Designing a minibinder against an antibiotic biosynthesis monooxygenase

The target is an antibiotic biosynthesis monooxygenase from Alphaproteobacteria, or possibly one domain of it.

Target sequence: MKKIILTSMAAAVALSTGARAQDCDPSAATAAGVIEIVQFRLAENVEREHFVAAAANTMLALCAMDGFIGRVLSEGEDGMWMDHVRWTNSEAAKTAMAGSMENEALTPFIMSIDPNSMVLSYHIPLVLK

Starting sequence of the 75-residue helical minibinder: SRLRRQLERKLFLIEEALARDISEEERERLKKYRSEGRKYLKILIEEGSVSEEERADIEKLMAKIMPAVLMVRAQ

Co-folded model of the target and the binder:
Amino acid sequence: MKKIILTSMAAAVALSTGARAQDCDPSAATAAGVIEIVQFRLAENVEREHFVAAAANTMLALCAMDGFIGRVLSEGEDGMWMDHVRWTNSEAAKTAMAGSMENEALTPFIMSIDPNSMVLSYHIPLVLK
Amino acid sequence: SRLRRQLERKLFLIEEALARDISEEERERLKKYRSEGRKYLKILIEEGSVSEEERADIEKLMAKIMPAVLMVRAQ
């Protein structure tokens, strides 16, 4: 007689402490040689969920880029978005930006952005002791 | 049309970038994109539409323009 019911309960994982741990993790700043910030608004008639899907579809390309460390895409309360990308060094970040010109997987993401709103800057992370 | 307005906006951004003090490599890249964009803009103006294949190529071109302009501005 086969057992009909196999029940497994997935453990609930508390998610709220990650941001506080990040604030106190000195290795996060030293893991990156440069931080790339892109700020922007969405293009006219772009739905939020469509944009988020387009952004998610860029992750395979980003993960394949030399010197990519991590990315946090965030939405501001006023509708200004920020793409925070960590690279091993400035050369890696700039090579990746130039390479994005030839990567067609990025087209839906880039075309979702209001071009007049885009601002790119590069930042040197500091270790605060 | 919406596509024509988008392309005109991207060409304007190229002209702003070309007015800056940029490297020879950056200048030649932007001039190439400008030349390609001007060809499509002429078609859009004269014929009012483009093929589906041409539309896809125009969108790819416009997506290339943004990184090129942003890198110039970030200097």
């Amino acid at each position: 007689m086969k057992k009909i019911i196999l029940t497994s309960m997935a453990a609930a994982v508390a998610l709220s402490t990650g941001a506080r741990a990040q604030d106190c993790d000195p290795s996060a700043a030293t893991a990156a040689g440069v931080i790339e910030i892109v700020q922007f608004r969405l293009a006219e008639n772009v739905e939020r969920e469509h944009f988020v899907a387009a952004a998610a579809n860029t992750m395979l390309a980003l993960c394949a880029m030399d010197g990519f460390i991590g990315r946090v895409l965030s939405e501001g309360e006023d509708g200004m978005w920020m793409d925070h990308v960590r690279w091993t060094n400035s050369e890696a970040a700039k090579t990746a930006m130039a390479g994005s010109m030839e990567n067609e997987a990025l087209t839906p993401f880039i075309m979702s952005i209001d071009p007049n709103s885009m601002v790119l800057s590069y930042h040197i992370p500091l270790v605060l002791k | 049309s919406r596509l024509r307005r988008q392309l005109e906006r991207k060409l304007f951004l190229i002209e702003e970038a070309l007015a800056r003090d940029i490297s020879e490599e950056e200048r030649e890249r932007l001039k190439k994109y400008r030349s390609e964009g001007r060809k499509y803009l002429k078609i859009l103006i004269e014929e009012g539409s483009v093929s589906e294949e041409e539309r896809a190529d125009i969108e790819k071109l416009m997506a290339k323009i943004m990184p090129a302009v942003l890198m110039v501005r970030a200097q």

The site on the target is rich in nonpolar side chains, including Met97, Met101, Ile110, Met111, Pro115, Met118 and Leu120, alongside the acidic Glu102 and Glu104. All structures and binding outcomes here come from a model, and none from measurement. Each design is compared with the parent sequence, meaning the best one up to that point, and every swap is made in the binder.

Q: What does Lys10→Tyr, in the binder's first helix, do?

A: Predicted binding is far stronger, and this design becomes the parent sequence. Both lysine and tyrosine rest against the target's Pro115, so no new partner explains the gain. Aromatic rings often stack well on proline, and tyrosine may simply cover this spot better than a flexible, charged chain.

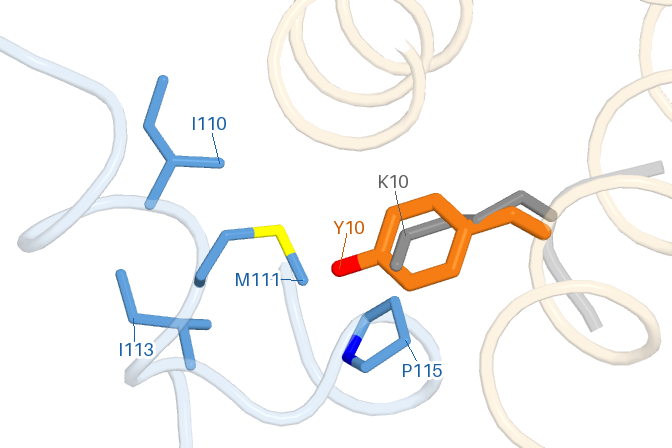
Lys10→Tyr, with the old side chain gray, the new one orange, and target residues Ile110, Met111, Ile113 and Pro115 blue. Only one of the repeated predictions is pictured each time, with dashes for its possible hydrogen bonds; the text follows the consensus of the predictions, so the two can differ.

Q: How does Glu59→Arg, a charge reversal in the third helix, fare?

A: It comes out about level, so the parent sequence stays. Glutamate only grazes the target's Thr107 and Met111, whereas arginine settles against Met111. Neither the closer contact nor the sign of the charge seems to matter much here.

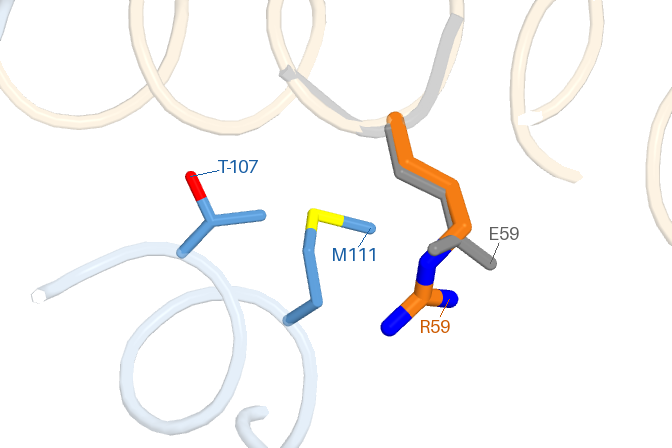
Glu59→Arg beside the target's Thr107 and Met111.

Q: What happens with Arg9→Ser in the first helix?

A: Predicted binding is essentially unchanged, and the swap is not kept. Arginine lies against the target's Pro115 and Asn116, while serine hardly reaches Asn116. Binder Met71 also loses touch with target Lys94. These contacts appear to be dispensable.

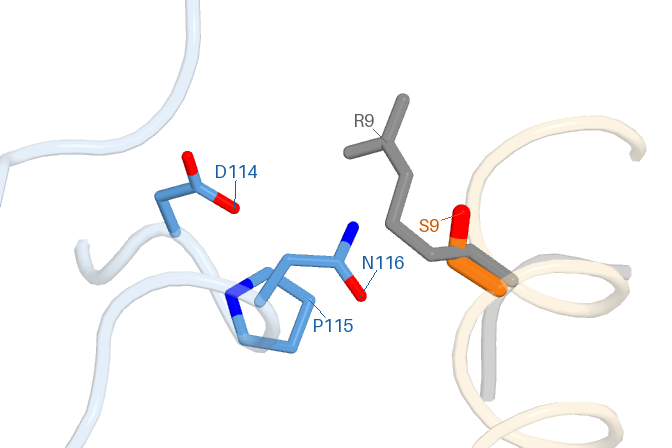
Arg9→Ser with target residues Asp114, Pro115 and Asn116.

Q: And Arg2→Ser, near the start of that helix?

A: The calculation has no real preference, and Arg2 stays. Arginine donates a hydrogen bond to the backbone of the target's Glu44, and serine makes no lasting contact. A peripheral hydrogen bond may be worth little because water can take its place.

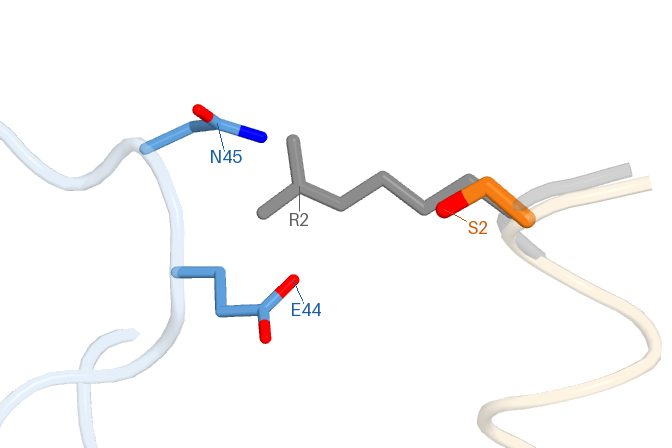
Arg2→Ser near the target's Glu44 and Asn45.

Q: What comes of combining Arg9→Asn in the first helix with Lys60→Ala and Met66→Trp in the third?

A: The design is a far poorer predicted binder and is dropped. Asn9 trades arginine's packing for a hydrogen bond to target Asn116. Ala60 gives up the salt bridge to target Glu104. Trp66 keeps methionine's target partners, Ile110, Pro115 and Met118, and adds Ile113. The lost charge pair or crowding by the large ring could be responsible, but the swaps cannot be judged separately.

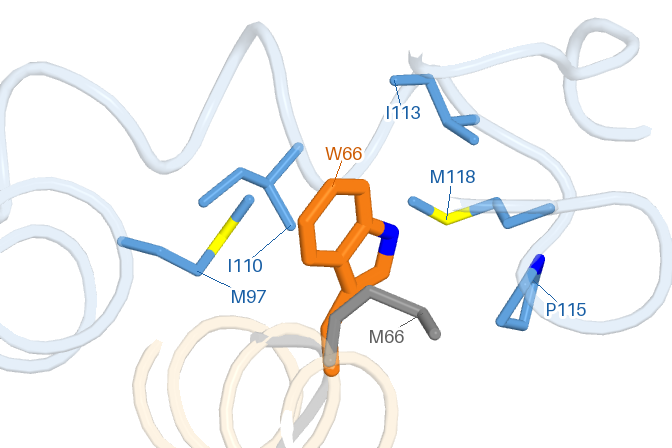
Met66→Trp among target residues Met97, Ile110, Ile113, Pro115 and Met118.

Q: How does Met71→Phe, late in the third helix, compare?

A: Predicted binding is weaker, so methionine stays. Met71 lies along the target's Lys94, Met97 and Ala98. Phenylalanine keeps the first two but loses Ala98, and a new salt bridge from binder Arg9 to target Asp114 does not rescue the design. A rigid ring probably follows this helical surface less well than a pliable chain.

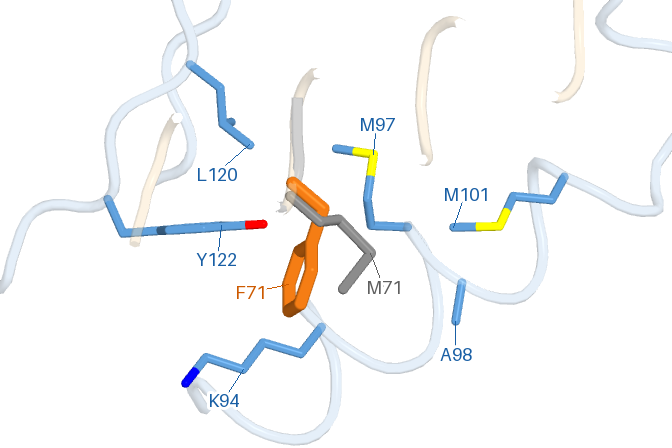
Met71→Phe with target residues including Lys94, Met97, Ala98 and Met101.

Q: What about Tyr10→Met, Tyr33→Phe and Lys64→Trp, one in each helix?

A: The calculation strongly disfavors this set, and it is discarded. Met10 still meets target Pro115, but binder Arg9 and Leu13 no longer do. Phe33 loses tyrosine's faint touch on target Met101 and Glu102. Trp64 lies against both and hydrogen-bonds to the Met101 backbone, yet cannot keep lysine's salt bridge to Glu102. Thinner coverage of the proline and the missing charge pair are both plausible causes.

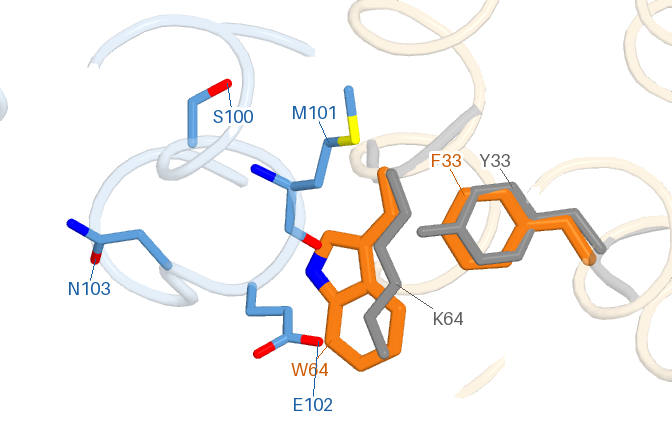
Lys64→Trp and Tyr33→Phe beside the target's Ser100, Met101, Glu102 and Asn103.

Q: What is the effect of Met71→Arg in the third helix?

A: This design is inferior by the score and is set aside. Arginine retains the target's Met97 and Ala98 and exchanges Lys94 for Met101. It is long and flexible, but brings a charge to nonpolar neighbors. Taken with phenylalanine, this suggests that position 71 needs both flexibility and nonpolar character.

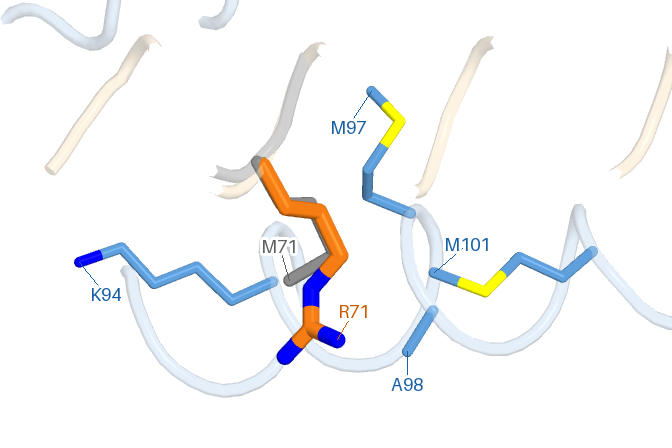
Met71→Arg with the target's Lys94, Met97, Ala98 and Met101.

Q: Where does Leu70→Asn, one position earlier, lead?

A: It gives a poorer predicted binder, and leucine is retained. Leu70 sits on the target's Met118 and Leu120, while asparagine touches Met97 and Leu120. The two side chains are similar in size, so the likely cost is placing a polar amide against greasy groups that cannot satisfy its hydrogen bonds.

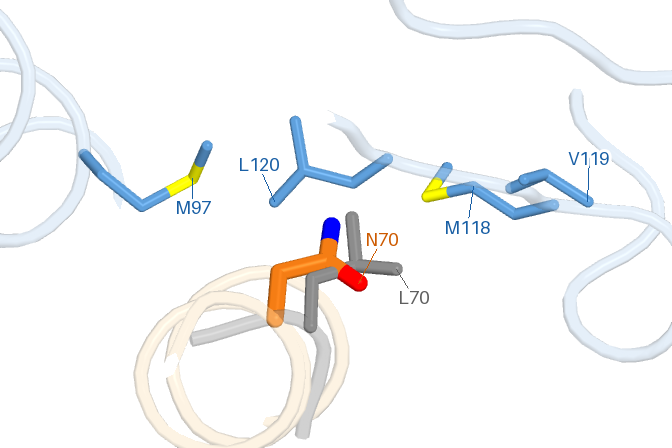
Leu70→Asn among target residues Met97, Met118, Val119 and Leu120.

Q: What comes of combining Arg9→Asn in the first helix with Met66→Leu and Pro67→Val in the third?

A: Predicted binding is stronger, and all three swaps join Tyr10 in the parent sequence. Asn9 hydrogen-bonds to target Asn116 in place of arginine's packing. Leu66 keeps the target's Ile110, Pro115 and Met118, and Val67 keeps Met97 and Met101. Nearby, binder Leu70 gains target Val119, while binder Ala68 and Met71 loosen from target Met101 and Lys94, respectively.

With positions 66 and 67 keeping their partners, the contacts explain little. Replacing proline restores a backbone hydrogen-bond donor and may steady the helix, and leucine has less freedom to lose on binding than methionine. No single swap can be given the credit.

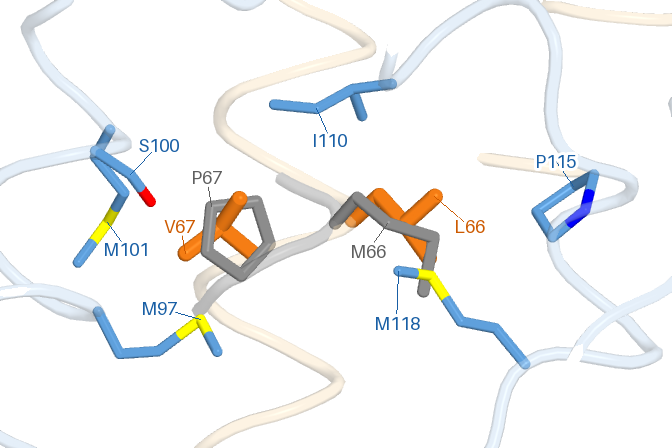
Met66→Leu and Pro67→Val with target residues including Met97, Met101, Ile110, Pro115 and Met118.

Q: How does Lys60→Arg in the third helix fare?

A: It roughly ties with the parent sequence, which keeps lysine. Either residue leans on the target's Glu104 and forms a salt bridge with it, so the two positive side chains look interchangeable.

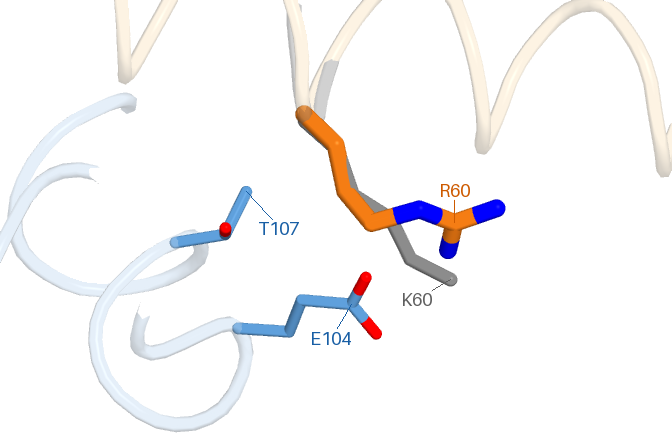
Lys60→Arg beside the target's Glu104 and Thr107.

Q: What does Arg2→Phe in the first helix do?

A: Predicted binding hardly moves, and the swap is not adopted. In this parent sequence Arg2 just brushes target Asn45. Phenylalanine rests on target Glu44, which also gains a salt bridge from binder Arg5. As with serine, this outlying position seems to have little influence.

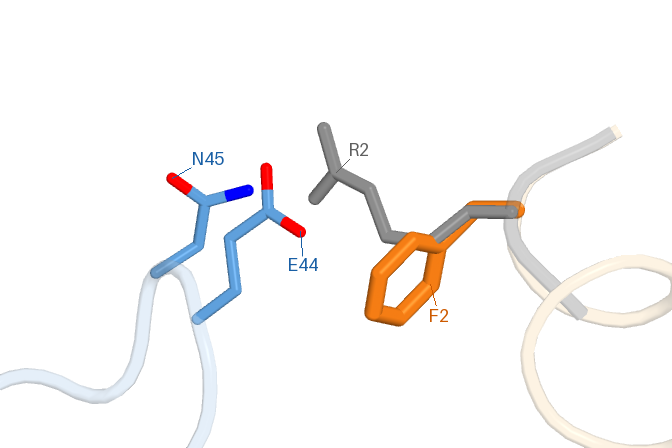
Arg2→Phe near target residues Glu44 and Asn45.

Q: What happens when Tyr33→Phe, in the second helix, is made alone?

A: The result is about even by the score, so tyrosine stays. Removing the hydroxyl turns a glancing approach to the target's Met101 and Glu102 into packing against Met101. Binder Ala68 also reaches that methionine, and binder Arg73 hydrogen-bonds to the target backbone at Pro115 and Met118. Added contacts need not mean stronger predicted binding.

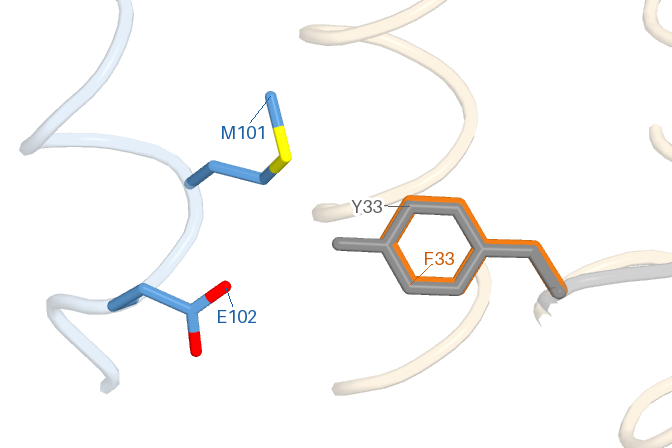
Tyr33→Phe beside the target's Met101 and Glu102.

Q: How do Arg2→Phe, Glu47→Asn and Glu59→Gln, spread over the three helices, work together?

A: The calculation is indifferent, and none is carried forward. Phe2 skims target Glu44 where arginine skims Asn45. Position 47 has no stable target partner either way, and Gln59, like glutamate, only grazes target Thr107 and Met111. These charges probably lie too far from the heart of the interface to count.

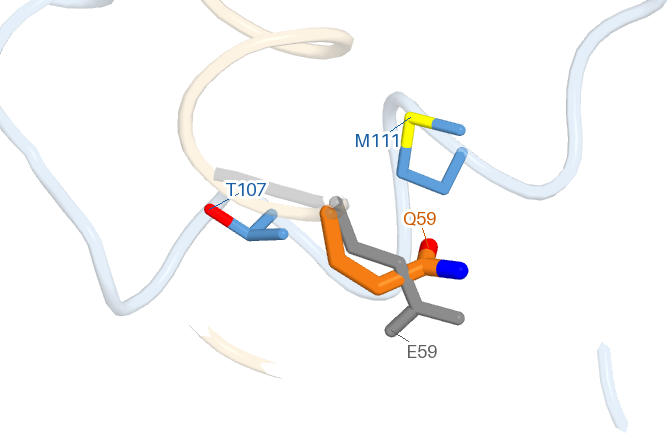
Glu59→Gln with target residues Thr107 and Met111.

Q: What about Tyr10→His in the first helix with Met62→Glu and Ala68→Ile in the third?

A: Predicted binding is weaker, and the parent sequence stands. Tyr10 by now touches both Met111 and Pro115 of the target, but histidine reaches only Pro115. Glu62 puts a charge where methionine lies against target Met111. Ile68 meets target Met101 more fully than alanine, and binder Arg29 gains a salt bridge to target Glu102. Poorer nonpolar cover for Met111 may outweigh those additions, though no swap is isolated.

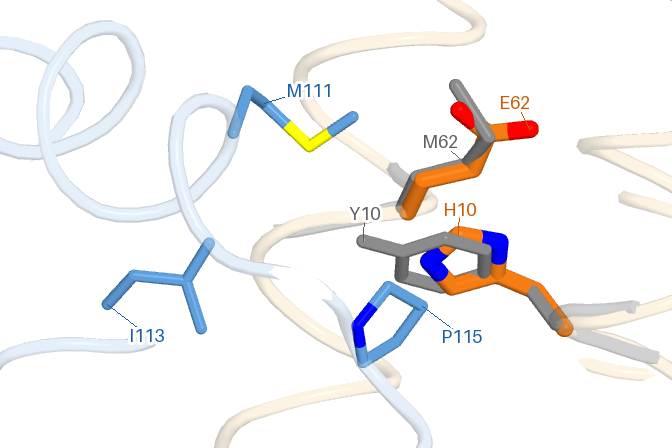
Tyr10→His and Met62→Glu around the target's Met111, Ile113 and Pro115.

Q: What results from joining Arg2→Phe, Tyr33→Phe and Lys60→Arg?

A: The design is a comparable predicted binder and is not kept. Phe2 and Phe33 turn faint contacts into packing on target Glu44 and Met101, respectively, and Arg60 preserves the salt bridge to target Glu104. These swaps are as neutral together as they are apart.

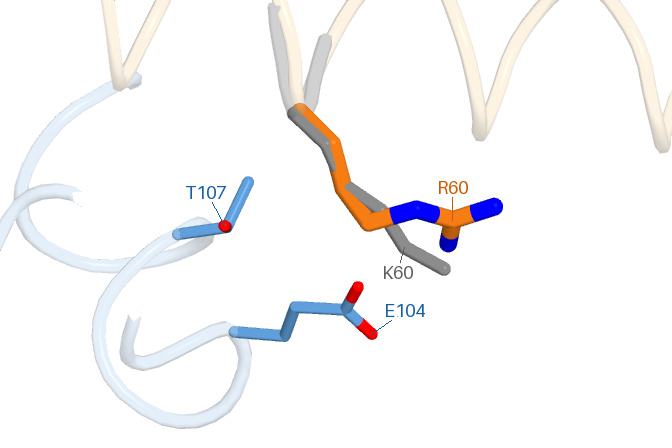
Lys60→Arg with target residues Glu104 and Thr107.

Q: How does Leu13→Trp in the first helix fare alongside Ala63→Tyr and Leu70→Tyr in the third?

A: Predicted binding is far weaker, and the design is dropped. Trp13 keeps target Pro115 and adds packing and a hydrogen bond with Asn116. Tyr63 keeps alanine's target partners, Thr107, Ile110 and Met111, and extends to Ser100 and Met101, hydrogen-bonding to the Ser100 backbone. Tyr70 holds target Met118 but leaves Val119 and Leu120 for Pro115.

The binder also shifts on the target, so that its Tyr10 loses Met111 and Pro115 and its Lys60 no longer rests against Glu104. The added bulk plausibly pries a close-fitting interface out of register, although the share of each ring is unknown.

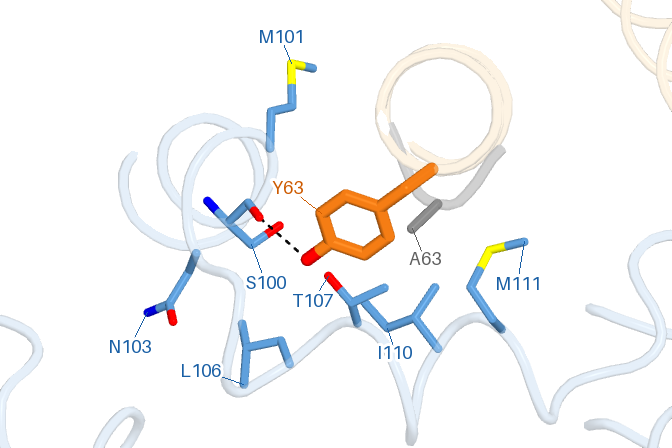
Ala63→Tyr among target residues including Ser100, Met101, Thr107, Ile110 and Met111.

Q: What is the effect of Arg2→Phe in the first helix with Glu54→Gln and Ala74→Ser in the third?

A: There is little difference by the score, and the parent sequence is retained. Phe2 again rests on target Glu44, and position 54 has no persistent contact in either form. Ser74 sits against target Leu120 as alanine does, while binder Arg73 gains a hydrogen bond to the backbone of target Met118. A small polar group seems tolerable at this end of the helix.

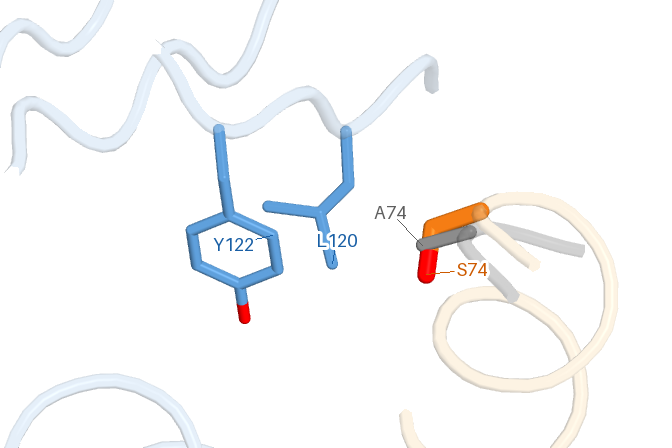
Ala74→Ser beside the target's Leu120 and Tyr122.

The best design overall carries Lys10→Tyr together with Arg9→Asn, Met66→Leu and Pro67→Val. It is a far better predicted binder than the starting design, and its interface is modelled with confidence.

Final sequence: SRLRRQLENYLFLIEEALARDISEEERERLKKYRSEGRKYLKILIEEGSVSEEERADIEKLMAKILVAVLMVRAQ

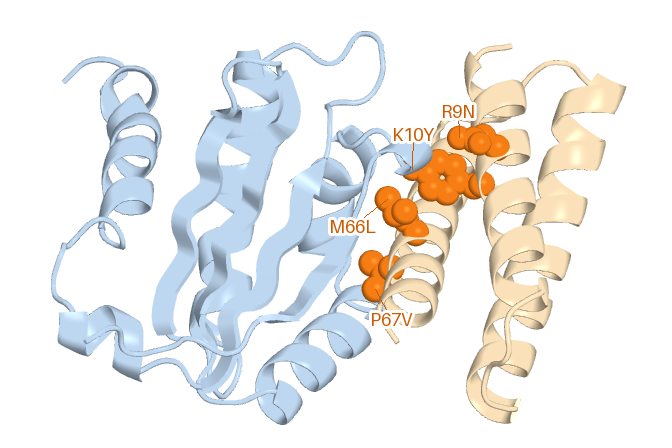
The whole final complex, with the target pale blue, the binder pale orange and the side chains that differ from the start as orange spheres.

Against this target, the predictions favor a binder that lays moderately sized nonpolar side chains along its third helix. Met62, Ala63, Leu66 and Val67 between them cover the target's Met97, Met101, Ile110, Met111, Pro115 and Met118. Single swaps support a nonpolar leucine at binder position 70, facing target Met118 and Leu120, and a flexible, uncharged methionine at 71, facing target Met97 and Ala98. The clearest individual gain is tyrosine at binder position 10, over the target's Pro115. Asn9, Leu66 and Val67 are favored as a group.

The favored designs also keep positive side chains at binder positions 60 and 64, opposite target Glu104 and Glu102, although these charges are only removed in company with other swaps. The calculation disfavors asparagine at 70 and phenylalanine or arginine at 71. With less certainty about the individual causes, it also disfavors designs that put a charge at 62 or large rings at 13, 63, 64, 66 or 70. Binder positions 2, 33 and 59 tolerate the single swaps tried without rewarding them, so the predictions favor a snug nonpolar center over extra contacts around the rim.